The target was a DUF3768 domain-containing protein from Phyllobacteriaceae. Its binding site combined a loop rich in acidic residues with neighboring strands and exposed hydrophobic side chains.

Target sequence: MLDENLVKIRQLNDDLRIRRLGGTIVITAGIAGLGASAVTKTIAAIAAFDAFTPENDPNGEHDCAVMTVDGVKIIWKIDYYDLKRQFLSPDASDRNVTSRVMTVMRADEY

The starting design was a 92-residue minibinder: MPLTVAELFRAARSLAAEHGYTFRLQRILDKYRAFVYAKANGELAAKVGPADDLEELAEALAEALHEELGISVEEFRRRLEETRRELRRRRQ

Co-folded model of the target and the binder:
Amino acid sequence: MLDENLVKIRQLNDDLRIRRLGGTIVITAGIAGLGASAVTKTIAAIAAFDAFTPENDPNGEHDCAVMTVDGVKIIWKIDYYDLKRQFLSPDASDRNVTSRVMTVMRADEY
Amino acid sequence: MPLTVAELFRAARSLAAEHGYTFRLQRILDKYRAFVYAKANGELAAKVGPADDLEELAEALAEALHEELGISVEEFRRRLEETRRELRRRRQ
């Protein structure tokens, strides 16, 4: 039942989230303001997240979630841009045409 | 039976693809949003929501697909019905 492109996109997203490979991780001022130790812990918690469901992951791509880290509700979200970061990537499964960016933010910044 | 994420996503993705669009569905902080992008250049063609539930989102999506992309509401509803029957048959 899995689309071959979906499997590739999911793996590329997981590589960025878990291994910090193949893209850029950006934090918001709200996350940075938690302090360096809390930021490190948040990134580690995002890497460990595995509670995807059809309801919270409708595309099946592992591209975003809401979670709580030490009482702080956060959102992380991976966007697939074209190389100019202007529009949606022409092919999110192809790293050569995609600028993949994971943004980490507090839920109240969303 | 209430509308499911799989039913809406599959119907909308399939219909959008036939017309040259990429469909994405998002649920964040208990709000549903849908996004439709032109495959030719990646431009956002429609943004739908936020909605509290999938029936509300589906109504807004039907209107957006009609108004922005020219896809009839009846065509969307038919595709949704067909997809619901198909997915329910597979679960049995």

The binder's first helix and first strand met the target loop spanning Glu55 to Asp63, while other parts of its sheet and loops reached target Leu88 and Tyr110. All structures and binding effects described here were computed and remain to be tested experimentally. Each step modified the best design so far, termed the reference.

The first step combined Arg13Lys and Glu43Arg, and the modelled interface improved. In the binder's first helix, Lys13 grazed target Asp3, whereas arginine had made no stable contact. Loop residue Arg43 lay against target Phe87, as glutamate had. These small differences did not explain the gain. Both replacements entered the reference.

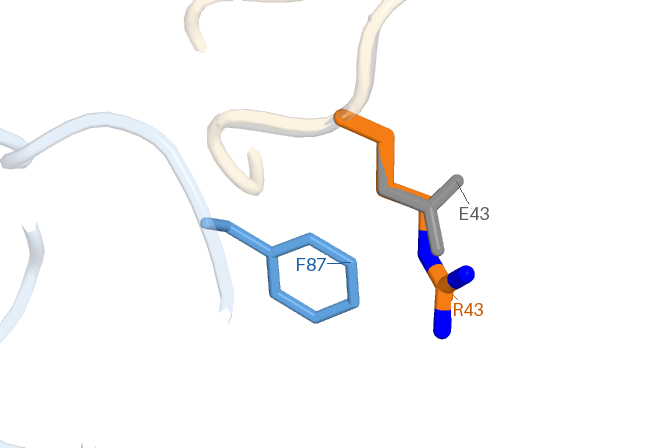
Glu43Arg beside target Phe87, with the old side chain in gray, the new one in orange and the target in blue. Only one of the repeated predictions is pictured each time, with dashes for its possible hydrogen bonds; the description keeps to bonds found in a majority of the models.

Phe9Ile with Arg24Met was predicted to be strongly deleterious. In the reference, helix residue Phe9 rested on target Asn59, and strand residue Arg24 formed salt bridges with target Glu61 and Asp63. The variant could not be placed reliably on the target and was discarded. Losing a positive charge opposite the acidic loop was a plausible cause, although the helix replacement may have contributed.

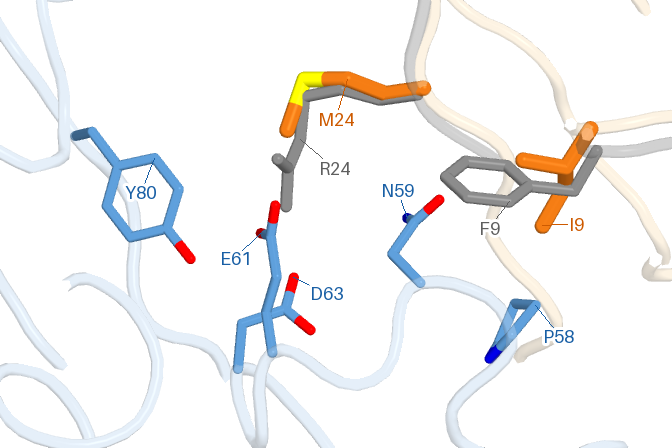
Arg24Met and Phe9Ile with target Asn59, Glu61 and Asp63.

The modelled interface also deteriorated sharply with Leu25Gly and Leu29His. Gly25, in the first strand, kept the backbone hydrogen bond to target Asn59 but lost the packing against Pro58, and binder Phe9 parted from Asn59. Loop residue Leu29 had covered target Val66, Lys73, Ile75 and Ala107, whereas histidine reached only Lys73. Reduced hydrophobic burial at either position could account for the result.

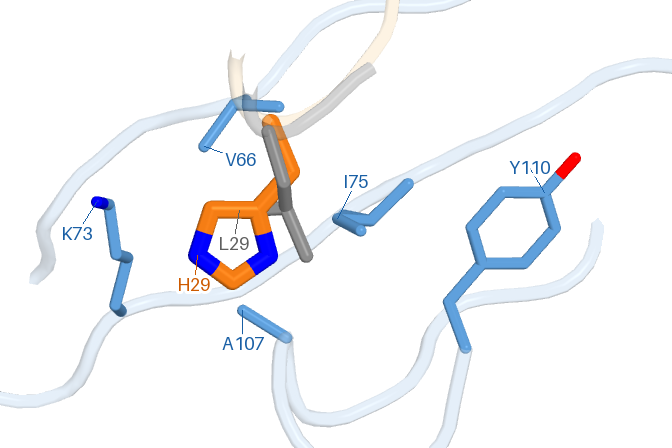
Leu29His with target Val66, Lys73, Ile75 and Ala107.

Val5Ala and Asn41Gly together were predicted to be highly deleterious. Helix residue Val5 had fitted against target Glu55 and Pro58, but the shorter alanine only brushed Pro54 and Pro58. Binder loop position 41 made marginal contact with target Phe87 before and after. The contacts pointed to lost packing at position 5, though glycine might also have loosened the loop.

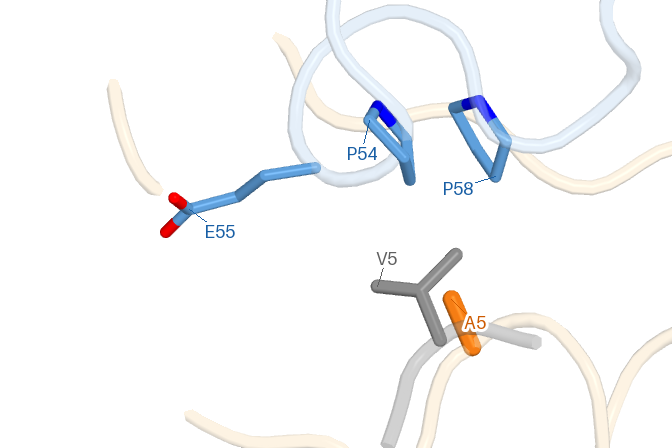
Val5Ala with target Pro54, Glu55 and Pro58.

With Arg27Asn and Val48Ile, the modelled interface improved. Arg27, in the first strand, had leaned against target Glu55; asparagine, with its short polar amide, hydrogen-bonded to both the backbone and the side chain of that residue. Position 48, in the binder's third strand, had no lasting target contact in either form, but an indirect contribution could not be excluded. Both replacements were carried forward.

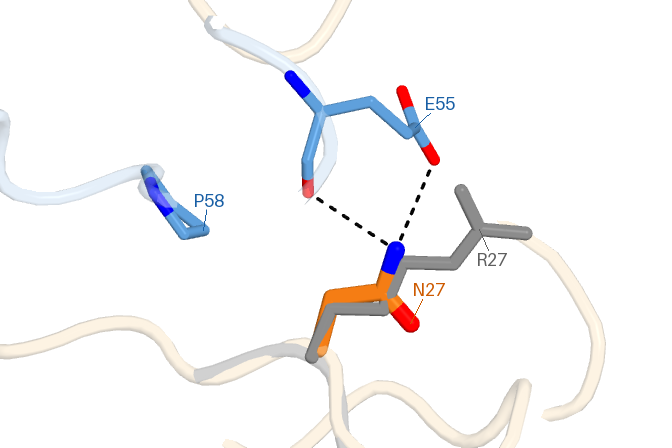
Arg27Asn with target Glu55 and Pro58.

The next step paired Val5Tyr with Arg24Asp and was predicted to be strongly deleterious. No dependable binding arrangement emerged, so new contacts could not be assigned. Aspartate reversed the charge that had complemented target Glu61 and Asp63, presumably causing repulsion, while tyrosine added bulk where valine had met target Glu55 and Pro58. The reference was retained.

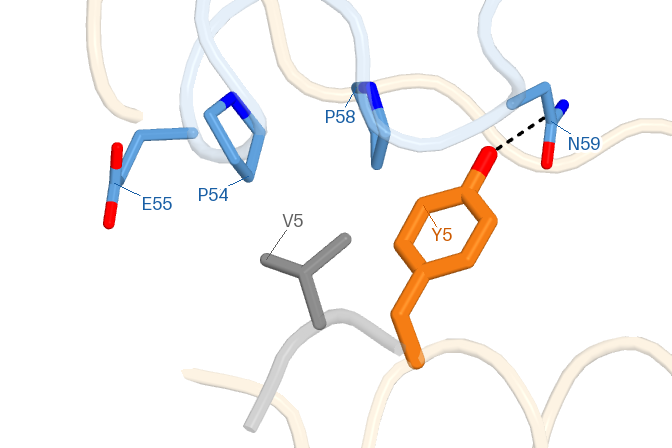
Val5Tyr with target Pro54, Glu55, Pro58 and Asn59.

Val5His and Asn27His caused the modelled interface to deteriorate markedly. Packing by binder position 5 shifted from target Glu55 and Pro58 to Pro54 and Glu55. His27 lay against Glu55 and still bonded to its backbone, but no longer to its side chain. A contact gained between binder Leu29 and target Lys73 did not compensate. One or both rings may have fitted the target loop less well than the compact residues they replaced.

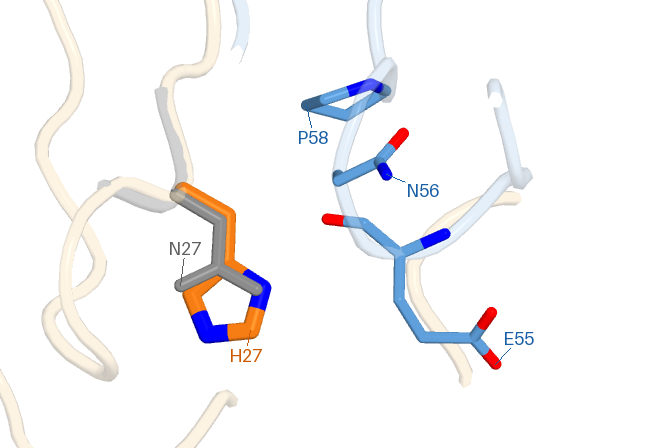
Asn27His with target Glu55, Asn56 and Pro58.

Ala6Thr with Gln26Tyr was predicted to be beneficial. In the first strand, Gln26 had hydrogen-bonded to target Tyr110; tyrosine instead settled against target Cys64 and Lys77. Helix residue Thr6 lightly touched target Pro54, where alanine had no stable contact, and binder Ile28 lost contact with target Ile75. Burial of the aromatic ring was the likelier source of the gain, although it was not tested alone. The pair joined the reference.

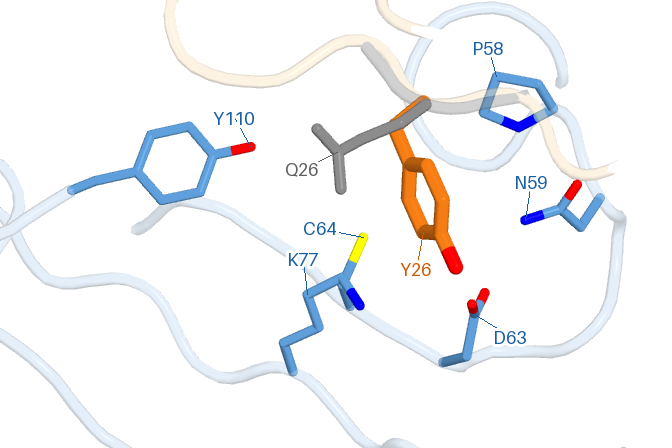
Gln26Tyr with target Cys64, Lys77 and Tyr110.

Introducing Tyr26Leu and Tyr37Leu was predicted to be severely deleterious. Tyr26 had rested on target Cys64 and Lys77, and Tyr37, in the second strand, on target Leu88. Without them, the binder's placement became uncertain. Hydrophobic character alone was apparently insufficient at one or both positions, which may have needed tyrosine's reach or flat ring.

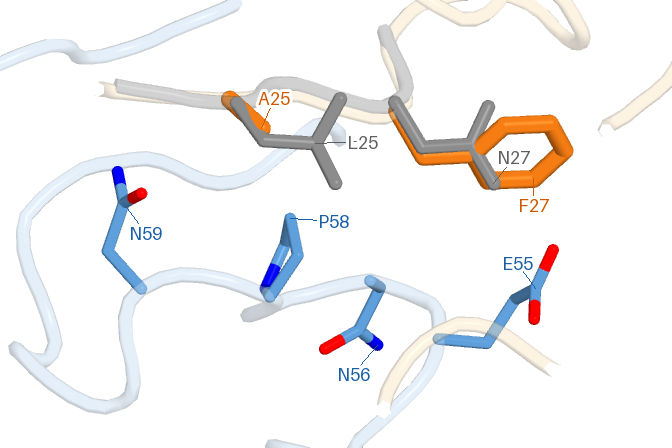
Tyr26Leu with target Asp63, Cys64 and Lys77.

After Leu25Ala and Asn27Phe, the modelled interface deteriorated substantially. Ala25 retained contact with target Pro58 and the backbone bond to Asn59, but binder Phe9 lost Asn59, as it had in the Gly25 variant. Phe27 lay against target Glu55 without asparagine's hydrogen bonds. Although binder Arg24 gained contact with target Tyr80, this may have been outweighed by the smaller side chain at 25 or by a nonpolar ring facing a carboxylate.

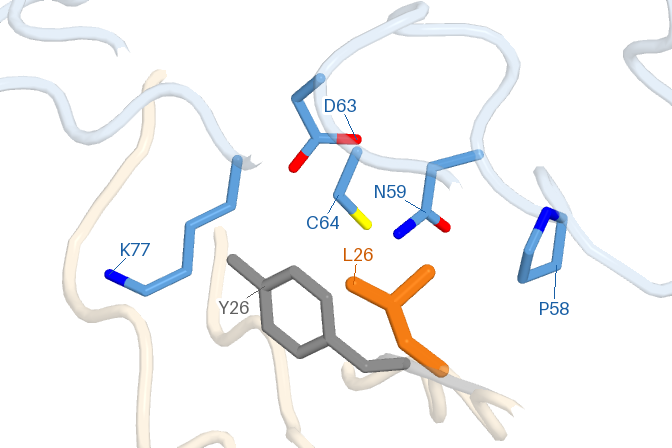
Asn27Phe and Leu25Ala with target Glu55, Pro58 and Asn59.

Ile28Ala with Leu29Val was predicted to be neutral and was not adopted. At the end of the first strand, Ala28 kept target Tyr110 but lost Cys64. Val29 kept target Ala107 and Tyr110 but lost Val66 and Ile75, and binder Asn27 lost its bond to the Glu55 side chain. The contacts did not explain this tolerance, which suggested that the lost interactions were dispensable here.

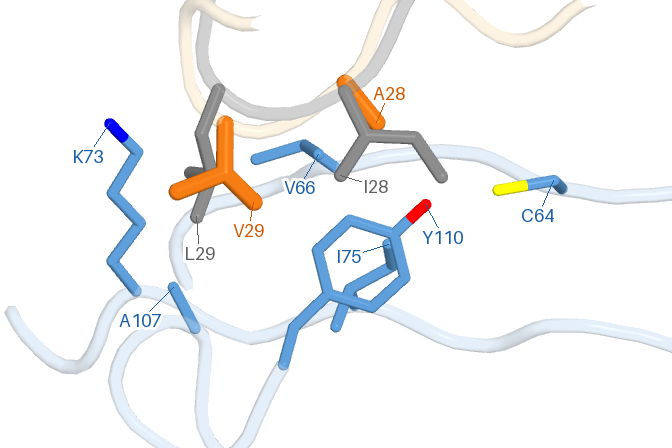
Leu29Val and Ile28Ala with target Cys64, Val66, Ile75, Ala107 and Tyr110.

Combining Val5Tyr with Arg43Ile led to a large deterioration of the modelled interface. Ile43 preserved the loop's contact with target Phe87, whereas Tyr5 met target Pro54 and Pro58 and left Glu55. Binder Phe9 also lost Pro58, and binder Asn27 its bond to the Glu55 side chain, while Arg24 gained target Tyr80. The bulky ring may have disturbed the seating of the helix, though the charge removed at 43 could also have mattered.

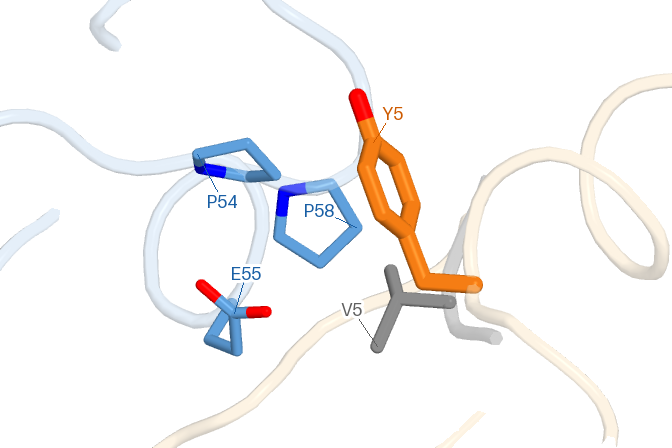
Val5Tyr with target Pro54, Glu55 and Pro58.

Thr22Lys and Leu25Phe left the modelled interface about as favorable as before. Lys22, in the first strand, maintained contact with target Leu88 and added hydrogen bonds to the backbone of Ser89 and Pro90, perhaps offset by the cost of ordering a flexible side chain. Phe25 reproduced leucine's packing against target Pro58 and backbone bond to Asn59, suggesting room for a larger hydrophobic residue. Neither replacement was kept.

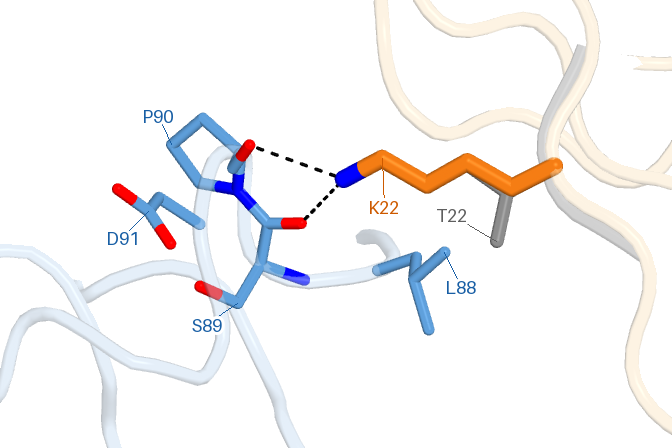
Thr22Lys with target Leu88, Ser89 and Pro90.

Ser14Ala with Asn27Arg was likewise predicted to be neutral, and the reference stood. Helix position 14 made no persistent target contact with either side chain. The restored Arg27 exchanged asparagine's hydrogen bonds to target Glu55 for packing and a salt bridge. Either residue therefore seemed a suitable partner for Glu55, which cautioned against crediting the earlier gain to Arg27Asn alone.

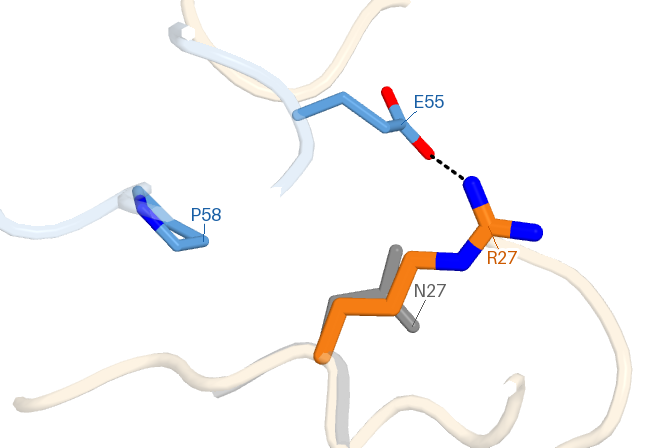
Asn27Arg with target Glu55 and Pro58.

The modelled interface deteriorated with Asn27His and Gly42Trp. This time histidine preserved the hydrogen bonds to target Glu55. In the binder loop, Trp42 lay against target Leu88 but lacked glycine's backbone-to-backbone bond with it. Binder Thr22, Arg33 and Arg43 also lost their respective contacts with target Leu88, Tyr110 and Phe87. Glycine probably allowed a close approach that tryptophan obstructed, although the replacements were not separated.

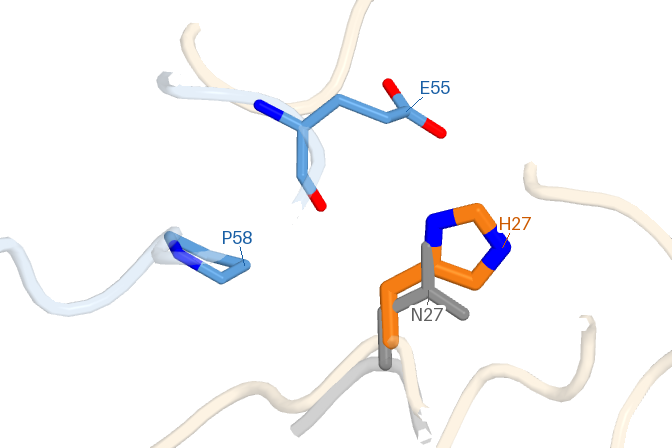
Asn27His with target Glu55 and Pro58.

Arg24Leu with Leu25Val was predicted to be strongly deleterious. Leu24 only skimmed target Asn59, Glu61 and Leu88, and the salt bridges to Glu61 and Asp63 disappeared. Val25 kept leucine's contacts with target Pro58 and Asn59. Binder Val5 gained target Pro54, while Asn27 lost its bond to the Glu55 side chain. As with methionine and aspartate at position 24, the missing positive charge was the most plausible cause.

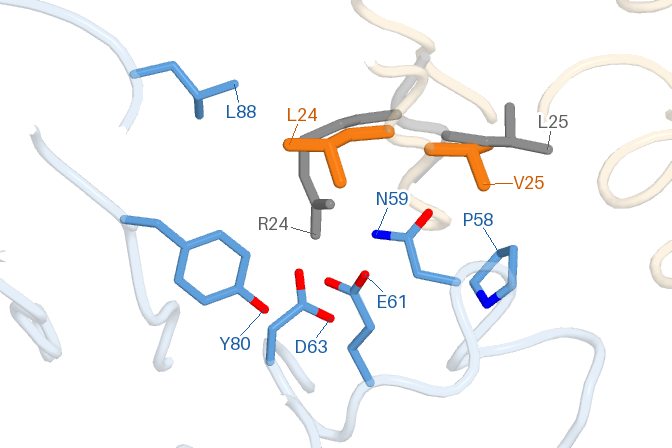
Arg24Leu and Leu25Val with target Pro58, Asn59, Glu61 and Asp63.

The best design overall carried Ala6Thr, Arg13Lys, Gln26Tyr, Arg27Asn, Glu43Arg and Val48Ile. Its interface was modelled with confidence and was predicted to be greatly improved over the starting one.

Final sequence: MPLTVTELFRAAKSLAAEHGYTFRLYNILDKYRAFVYAKANGRLAAKIGPADDLEELAEALAEALHEELGISVEEFRRRLEETRRELRRRRQ

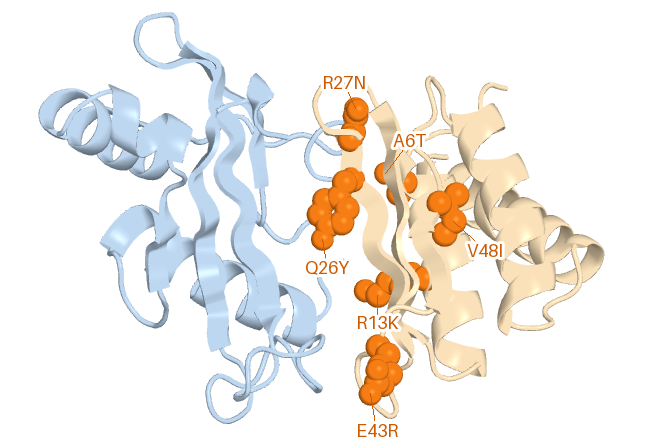
The final complex, with the target in pale blue, the binder in pale orange and side chains that differ from the start as orange spheres.

Because replacements came in pairs, preferences at single positions remained inferences. The predictions favored a binder strand matched to the target's acidic loop: arginine at 24 opposite Glu61 and Asp63, leucine or phenylalanine at 25 against Pro58, tyrosine at 26 over Cys64 and Lys77, and asparagine or arginine at 27 facing Glu55. Around this strand, they favored keeping compact Val5 and aromatic Phe9 near target Pro58, and Tyr37 and Gly42 beside target Leu88. Binder positions 28 and 29 tolerated smaller nonpolar side chains that still reached target Tyr110. The predictions argued against neutral or acidic residues at 24, smaller residues at 25, alanine or rings at 5, rings at 27, bulk at 42, and exchanging both Tyr26 and Tyr37 for leucine.